The target is a ubiquinol-cytochrome c chaperone domain-containing protein from Rhodospirillales, possibly a single domain of it. Its binding site is a helical surface that mixes aromatic and charged side chains, together with the N-terminal loop. The binder is a nanobody (VHH), numbered sequentially along its chain rather than by an antibody scheme. All structures and binding outcomes here are computed, not measured.

Target sequence: MPFSRFFKRRRFDDAANALYVALVEQSRQPAFYRDLGVADTLEGRYDMIILHAYMLFRRLGKGDDGGLRELSQETFDFMFNDMDQNLREMGVTDTGIGKRVQRMAEAFYGRTAAYDKALGQGGRALQQALGRNLYQGVMVPAETEDRMAAYVLAQMAHLDTIADATLLTGQITFIPLAE

Starting nanobody: QVQLVESGGGLVQPGGSLRLSCAASGFTFVLATMNWVRQPPGKGLEWVSGINPSGDKTTYADSVEGRFTIIRDNDKKMVYLQMTSLKTEDTAVYYCAKDRYTPNSKYGNLDDLDSEGQGTQVTVSS

A model of the two together, with the target as the first chain:
């Protein structure tokens, strides 16, 4: 009634797919699991996807182009559609899917809120948020947390250098984990 | 396909309280940012409050801050607006509305809303 909005065209399907593929591929780099102590479990892999999705959505939210907000939403939808499809292929029923998607969404927002708060606080707050949300309370050496925090900061700085027009194509490269 | 059904409106005296409800269906509720907006008599729409998918981030228009509370129940696919210390200027039709954007929602922007219900009337009068 008062808000009847015309749904916009799907201009960014290819770009959203490319962004999602890029963030998943970066999240799966073996060095995170081999050298930085991320658990190579379903939960640890998902927490890495959340971390990279957080960094990407944070960057997309900084741009002034209305297309970036559309692209961000389409990438978000792609991510959760992929999760839904994976659960269905594992045999999760329609009833079970709703609860699992709800838990995944709650984990996503809880962790991204924690990272956002930590970045606002400064100091060692990011290391502490990673310890709770990525390492899930498992003790890792302080140097490992410092290396992961340094990677996150460097990756965010790198993403800030990417032009809005390049983001809108979906053709981006994440920087690798430094040795 | 999106359906939003508001209820709980009515006539109250100034200083009174009401709780509005919104039942949602036809979309993945747990992924959507949700809002309340209102239309006072003879006036345009004004944004009232918003809540993120997990419910841990809430925002309010200055005119209702401290008096209204937005709440969601993801299991029941419900949004609520708990209104207290009601004033005559709160008289309006209240609408529940779905935000088009979630990861980069800019609360308070009516142009971001893409779906709404039929509304429920709140009248604050002595």
């Amino acid at each position: 009634m008062p808000f009847s909005r015309f749904f916009k065209r799907r201009r960014f399907d290819d770009a959203a797919n490319a962004l999602y593929v890029a963030l998943v591929e970066q999240s799966r780099q073996p060095a995170f699991y081999r050298d930085l102590g991320v658990a190579d479990t379903l939960e640890g892999r998902y927490d890495m996807i959340i971390l990279h999705a957080y960094m990407l959505f944070r960057r997309l939210g900084k741009g002034d182009d209305g297309g970036l907000r559309e692209l961000s939403q389409e990438t978000f939808d792609f991510m959760f559609n992929d999760m839904d499809q994976n659960l269905r292929e594992m045999g999760v029923t329609d009833t079970g899917i709703g609860k699992r998607v709800q838990r995944m969404a709650e984990a996503f927002y809880g962790r991204t809120a924690a990272y956002d708060k930590a970045l606002g606080q400064g100091g060692r707050a990011l290391q502490q948020a990673l310890g709770r949300n990525l390492y899930q309370g498992v003790m890792v050496p302080a140097e490992t947390e410092d290396r992961m925090a340094a990677y996150v900061l460097a990756q965010m700085a790198h993403l800030d250098t990417i032009a809005d027009a390049t983001l809108l194509t979906g053709q981006i490269t994440f920087i690798p984990l430094a040795e | 396909q999106v359906q939003l059904v508001e209820s709980g409106g009515g006539l109250v005296q100034p200083g009174g309280s009401l709780r509005l409800s919104c039942a949602a269906s036809g979309f993945t509720f747990v992924l959507a940012t949700m809002n309340w907006v209102r239309q006072p008599p003879g006036k345009g729409l004004e944004w009232v409050s918003g809540i993120n998918p997990s419910g841990d981030k809430t925002t309010y228009a200055d005119s209702v801050e401290g008096r209204f509370t937005i709440i969601r129940d993801n299991d029941k696919k419900m949004v609520y607006l708990q209104m207290t210390s009601l004033k005559t200027e709160d008289t309006a039709v209240y609408y529940c509305a779905k935000d088009r954007y979630t990861p980069n929602s800019k609360y308070g922007n009516l142009d971001d809303l893409d779906s709404e219900g039929q509304g429920t009337q709140v009248t604050v009068s002595s």

In the starting design, binder Val30, Leu31, Pro53 and Ser54 cover a patch formed by target Phe76, Phe80, Gln102, Ala105 and Tyr109. The nanobody's long third binding loop runs past target Arg69 and Gln73, while binder Val37, Leu45, Tyr95, Leu113 and Glu116 cradle the target's N-terminus. Each mutant is made from, and compared with, the best design so far.

The mutation p.Ser54Asp is predicted to weaken binding. Binder Ser54 rests against target Tyr109, and with aspartate there the complex cannot be modelled with confidence. A negative charge may be unwelcome beside this aromatic ring and the nearby target Glu106.

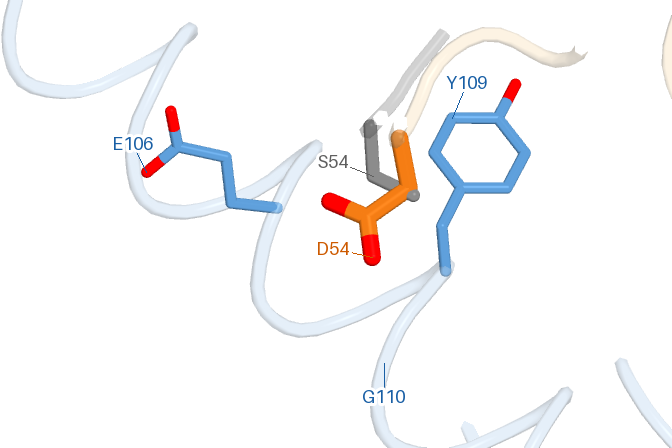
Close-up of p.Ser54Asp, with the old side chain gray, the new one orange, and target Glu106, Tyr109 and Gly110 blue. Only one of the repeated predictions is pictured each time, with dashes for its possible hydrogen bonds; some don't hold up in repeat predictions, and the text doesn't count them.

With p.Val30Tyr and p.Asp112Glu together, predicted affinity is lower. Binder Val30 touches target Gln102, and binder Asp112 forms a salt bridge with target Arg69, but the mutant has no reliable placement. Both side chains grow, and either could disturb the fit.

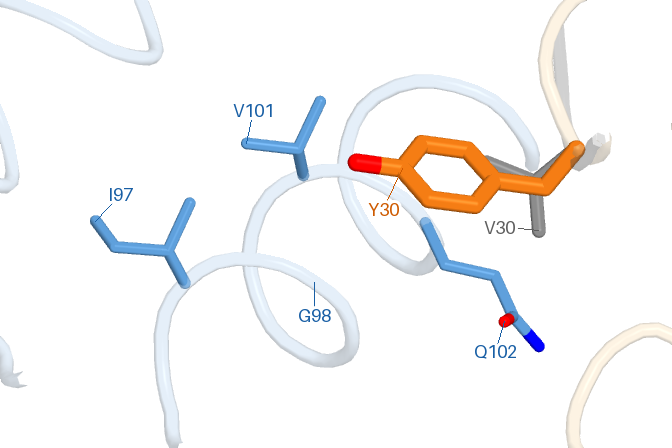
The p.Val30Tyr site, with target Ile97, Gly98, Val101 and Gln102.

Introducing p.Asn104Tyr is predicted to be harmful. Binder Asn104 hydrogen-bonds to target Ser72 and the backbone of target Phe57, and lies against target Gly61. The mutant's binding geometry is uncertain, but a bulky ring probably cannot reproduce the close polar contacts of a small amide.

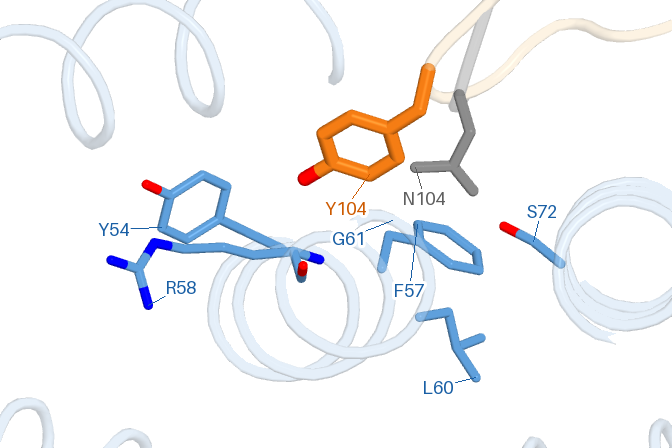
View of p.Asn104Tyr among target residues including Phe57, Gly61 and Ser72.

The charge reversal p.Lys106Glu is predicted to be harmless, with no clear gain. Binder Lys106 sits against the like-charged target Arg69, and glutamate turns that encounter into a salt bridge. The new ion pair may gain little over contact with water. The starting nanobody remains the best design so far.

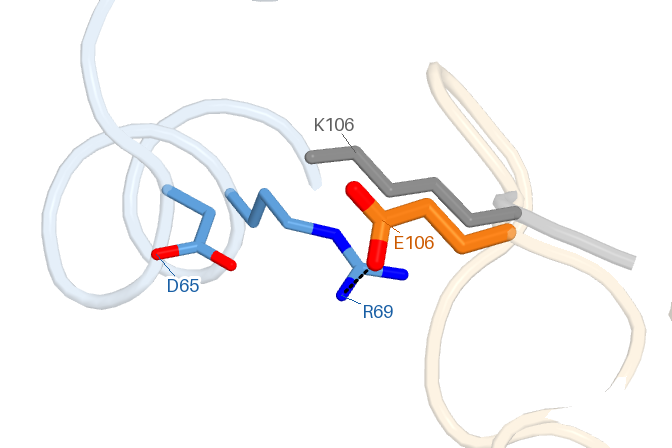
The mutation p.Lys106Glu beside target Asp65 and Arg69.

For p.Arg100Ser, predicted affinity is lower. Binder Arg100 only grazes target Glu70 and Gln73, yet the serine mutant cannot be placed convincingly. Such faint contacts do not explain the loss, although arginine might support the loop's shape or complement the nearby acid.

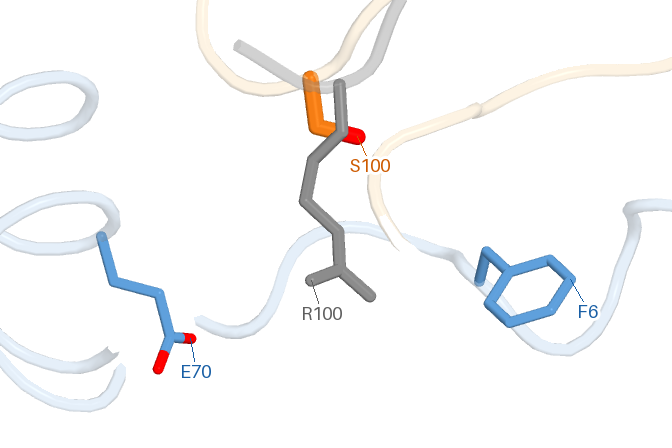
Close-up of p.Arg100Ser with target Phe6 and Glu70.

Combining p.Thr28Arg with p.Thr102Ser is predicted to strengthen binding. Binder Thr28 has no lasting contact, whereas arginine reaches target Asp84 for a salt bridge and target Asn81 for a hydrogen bond. Binder Ser102 keeps threonine's backbone hydrogen bond to target Gln73 and its contact with Phe76, but no longer touches Tyr109. The arginine is a plausible source of the gain, though neither mutation is tested alone. Both are carried forward.

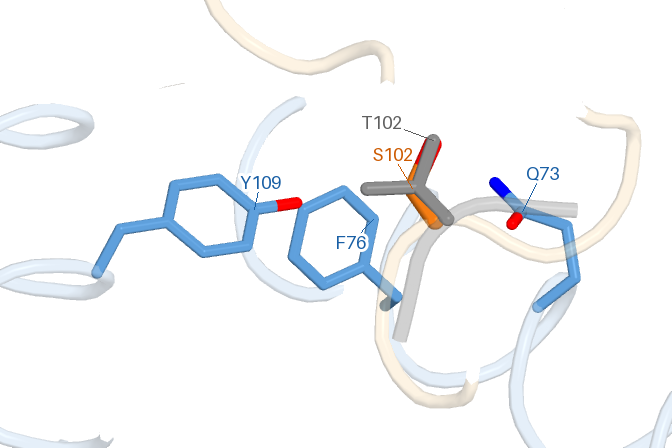
The p.Thr102Ser site, with target Gln73, Phe76 and Tyr109.

The mutation p.Pro103Met is predicted to boost binding. Binder Pro103 lies against target Phe57, Ser72, Gln73 and Phe76. Methionine keeps both aromatic partners and trades the polar ones for target Phe108, suggesting that a longer, flexible hydrophobic chain suits this cluster. It is retained, even though binder Asn104 loses its hydrogen bonds to target Phe57 and Ser72.

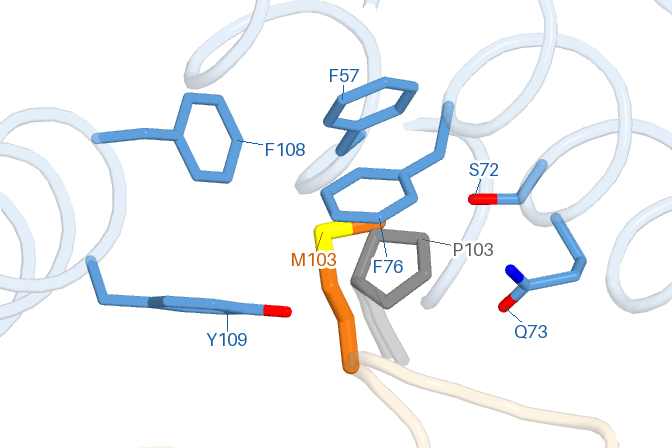
View of p.Pro103Met among target residues including Phe57, Phe76, Phe108 and Tyr109.

With p.Ser102Arg, predicted affinity is much lower. Binder Ser102 now hydrogen-bonds to target Gln73 through both backbone and side chain. Arginine gives up the side-chain bond, while adding a salt bridge to target Asp77 and a backbone bond to target Tyr109. These apparently do not repay the cost of fitting in a large, charged group.

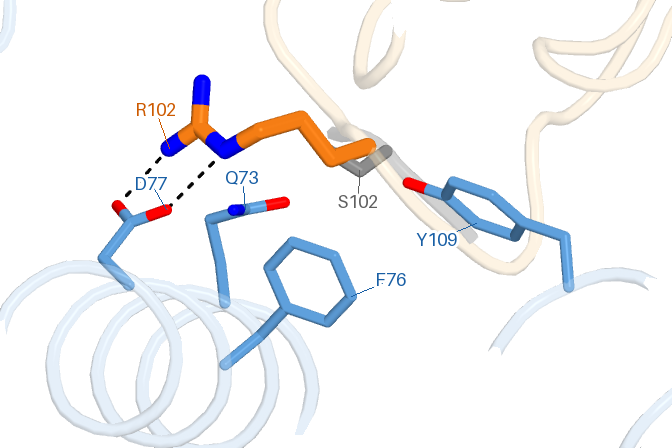
The mutation p.Ser102Arg beside target Gln73, Phe76, Asp77 and Tyr109.

Introducing p.Tyr101Arg is predicted to diminish binding sharply. Binder Tyr101 leans on target Arg69 and Gln73, and no dependable complex emerges for the mutant. Losing the ring's flat surface and placing a positive charge beside Arg69 could both contribute.

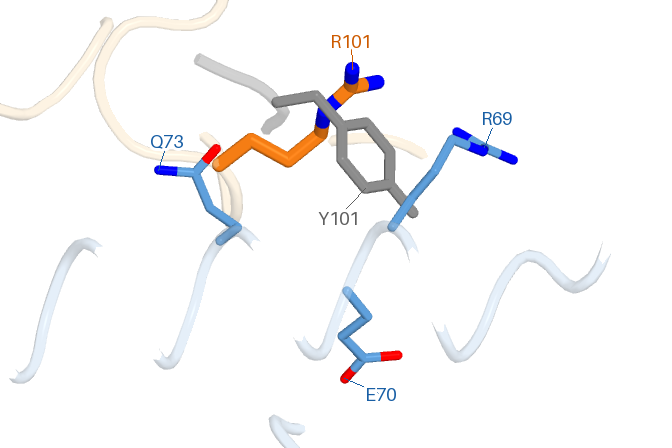
Close-up of p.Tyr101Arg with target Arg69, Glu70 and Gln73.

The pair p.Leu31Ile and p.Arg100Asn is predicted to be very harmful. Binder Leu31 nestles against target Phe76, Phe80 and Ala105, while binder Arg100 now touches target Phe7. The mutant's contacts are unresolved. Isoleucine branches closer to the backbone and may fit the patch poorly, but losing Arg100 is already unfavorable in the serine mutant, so either change could be responsible.

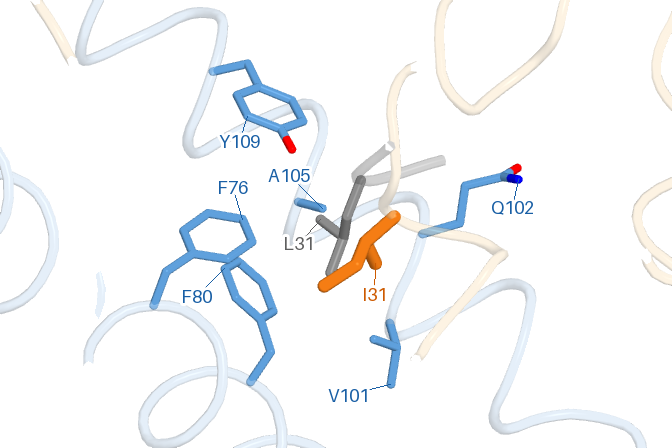
The p.Leu31Ile site, with target residues including Phe76, Phe80, Ala105 and Tyr109.

Together, p.Val30Ile and p.Asp112Trp are predicted to weaken binding greatly. They alter the binder's contacts with target Gln102 and Arg69, and leave no trustworthy model of the interface. As with the earlier pair at these positions, added bulk is a possible cause that cannot be assigned to one site.

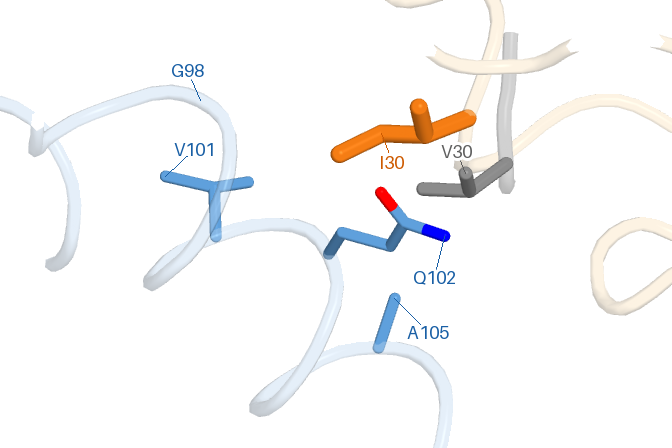
View of p.Val30Ile with target Gly98, Val101, Gln102 and Ala105.

For the mutant carrying p.Leu31Val, p.Ser105Lys and p.Asp114Met, predicted affinity is far lower. Binder Leu31 is well seated on the aromatic patch, whereas binder Ser105 and Asp114 merely brush target Arg69 and Phe3, respectively. The new arrangement is uncertain. Valine may fall short of the patch and lysine may repel Arg69, but the effects cannot be separated.

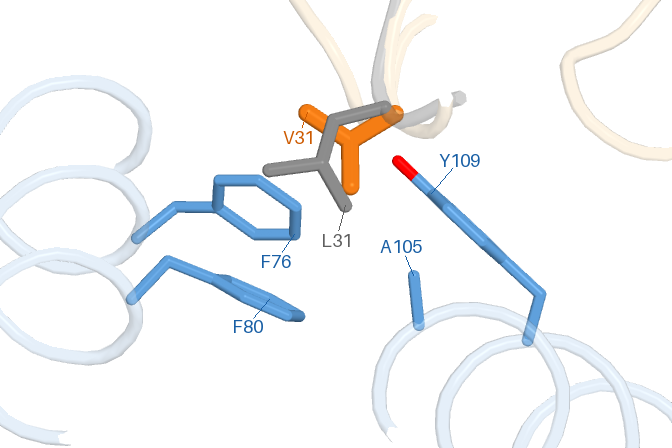
The mutation p.Leu31Val beside target Phe76, Phe80, Ala105 and Tyr109.

The mutation p.Ser102Gly is predicted to be strongly harmful. Glycine keeps the backbone hydrogen bond to target Gln73, but loses serine's side-chain bond to that residue and its contact with target Phe76. It may also loosen the loop. Taken with the arginine mutant, this suggests a need for a small polar side chain.

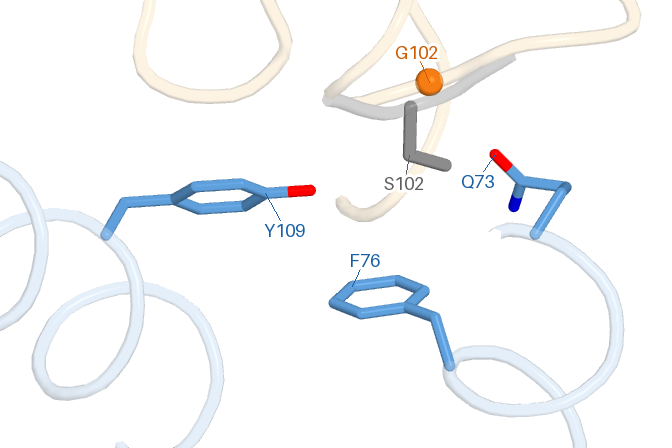
Close-up of p.Ser102Gly with target Gln73, Phe76 and Tyr109.

Pairing p.Asp112Gly with p.Leu113Ile leaves predicted affinity essentially unchanged. Glycine drops the salt bridge to target Arg69, isoleucine touches target Phe3 as leucine does, and binder Tyr101 gains a hydrogen bond to target Glu70. The bridge therefore seems dispensable in this combination. Neither mutation is kept.

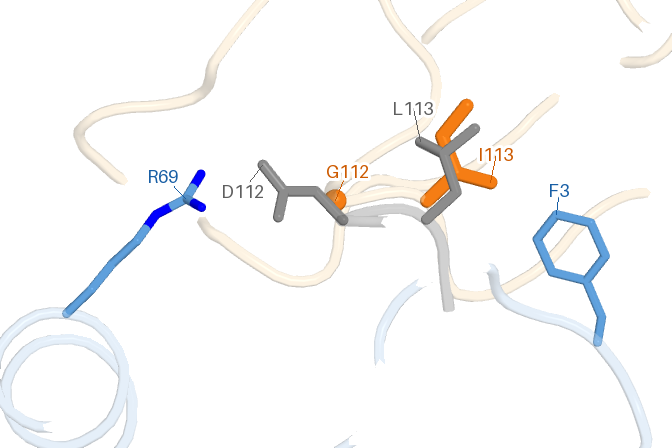
The p.Leu113Ile and p.Asp112Gly sites, with target Phe3 and Arg69.

Introducing p.Thr33Ala is predicted to be helpful. Neither side chain makes a steady contact with the target, so the effect is probably indirect. Binder Val30 takes over from Leu31 the contact with target Ala105 and the backbone hydrogen bond to target Tyr109, while binder Met103 loses touch with target Phe57. The smaller residue may let the loops settle differently. Ala33 joins the best design so far.

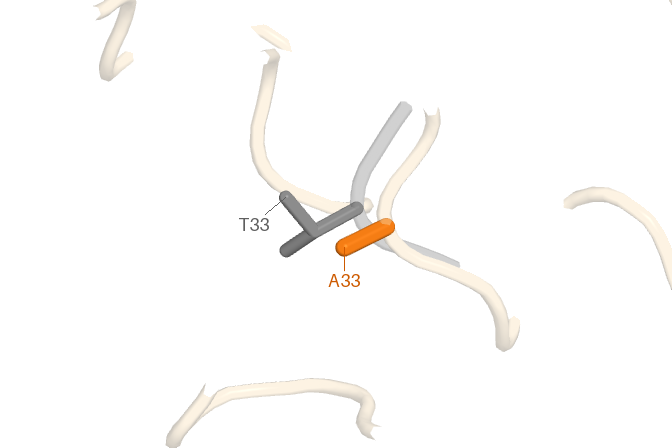
View of p.Thr33Ala, with no target residue close enough to be drawn.

The mutation p.Ser102His is predicted to diminish binding severely. Histidine preserves serine's hydrogen bonds to target Gln73 and contact with Phe76, and adds a backbone bond to target Tyr109, so its own contacts do not explain the drop. Binder Val30, however, loses its hold on target Ala105 and Tyr109. The ring may be too large to fit without shifting its neighbors.

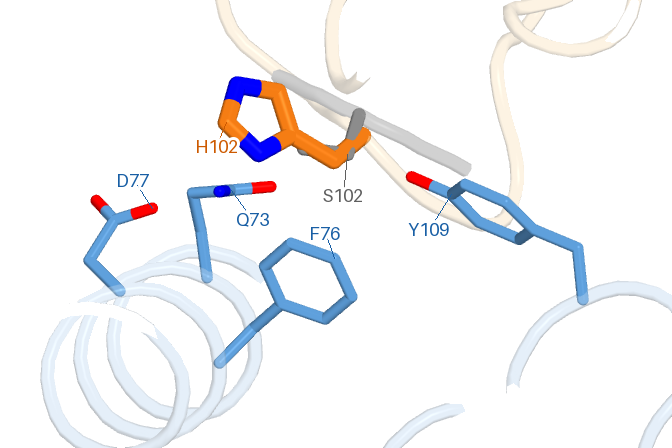
The mutation p.Ser102His beside target Gln73, Phe76, Asp77 and Tyr109.

With p.Asn52Leu, p.Ser54Asn and p.Tyr107Phe, predicted affinity is higher. Binder positions 52 and 107 have no stable target contact before or after, and Asn54 rests on target Tyr109 as serine does. Elsewhere, binder Asp75 gains a salt bridge to target Lys99. The contacts single out no mutation, although tolerance of asparagine here hints that aspartate's drawback at position 54 is charge rather than size. All three are kept.

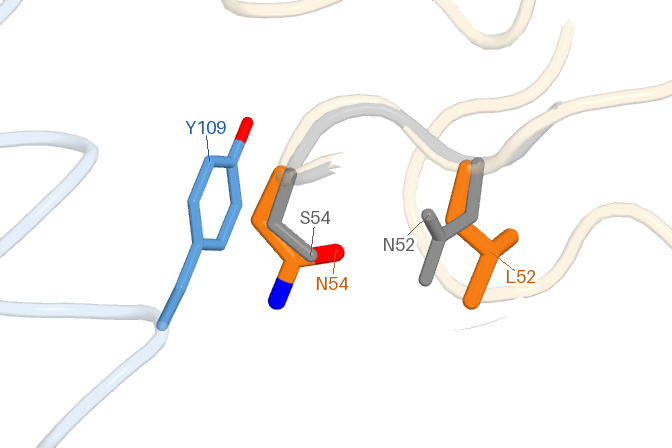
Close-up of p.Ser54Asn and p.Asn52Leu with target Tyr109.

This mutant is the best design overall, with predicted affinity far higher than the start and a confidently modelled interface. It carries p.Thr28Arg, p.Thr33Ala, p.Asn52Leu, p.Ser54Asn, p.Thr102Ser, p.Pro103Met and p.Tyr107Phe.

Final nanobody: QVQLVESGGGLVQPGGSLRLSCAASGFRFVLAAMNWVRQPPGKGLEWVSGILPNGDKTTYADSVEGRFTIIRDNDKKMVYLQMTSLKTEDTAVYYCAKDRYSMNSKFGNLDDLDSEGQGTQVTVSS

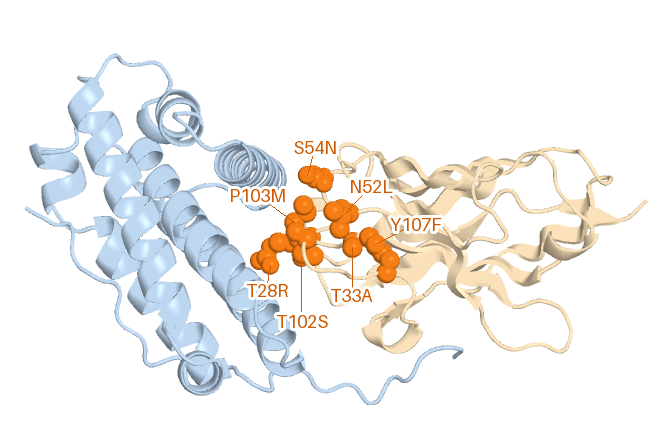
The whole final complex, with the target pale blue, the binder pale orange, and side chains that differ from the start as orange spheres.

The predictions favor a binder that covers the target's aromatic patch with well-fitted, uncharged side chains. Binder Leu31 lies on target Phe76 and Phe80, and binder Val30 on target Gln102 and Ala105. Binder Pro53, Asn54 and Met103 gather around target Tyr109, the flexible methionine having changed aromatic partners along the way. Alanine is preferred to threonine at binder position 33, apparently for indirect reasons. A second hydrophobic surface, including binder Val37, Leu45, Leu110 and Leu113, holds target Phe3, though it is little tested.

Among polar contacts, the predictions favor a small hydroxyl-bearing residue at binder position 102 facing target Gln73, with aromatic Tyr101 and compact Asn104 nearby in the loop. The best design also pairs binder Arg28 with target Asp84, binder Arg100 with target Glu70, and binder Asp75 with target Lys99, whereas salt bridges to target Arg69 appear to add little.

On the binder, the predictions argue against glycine or bulky residues at 102, aspartate at 54, serine at 100, arginine at 101 and tyrosine at 104. Enlarging positions 30 and 112 or replacing Leu31 also looks risky, although that evidence comes only from combined mutations.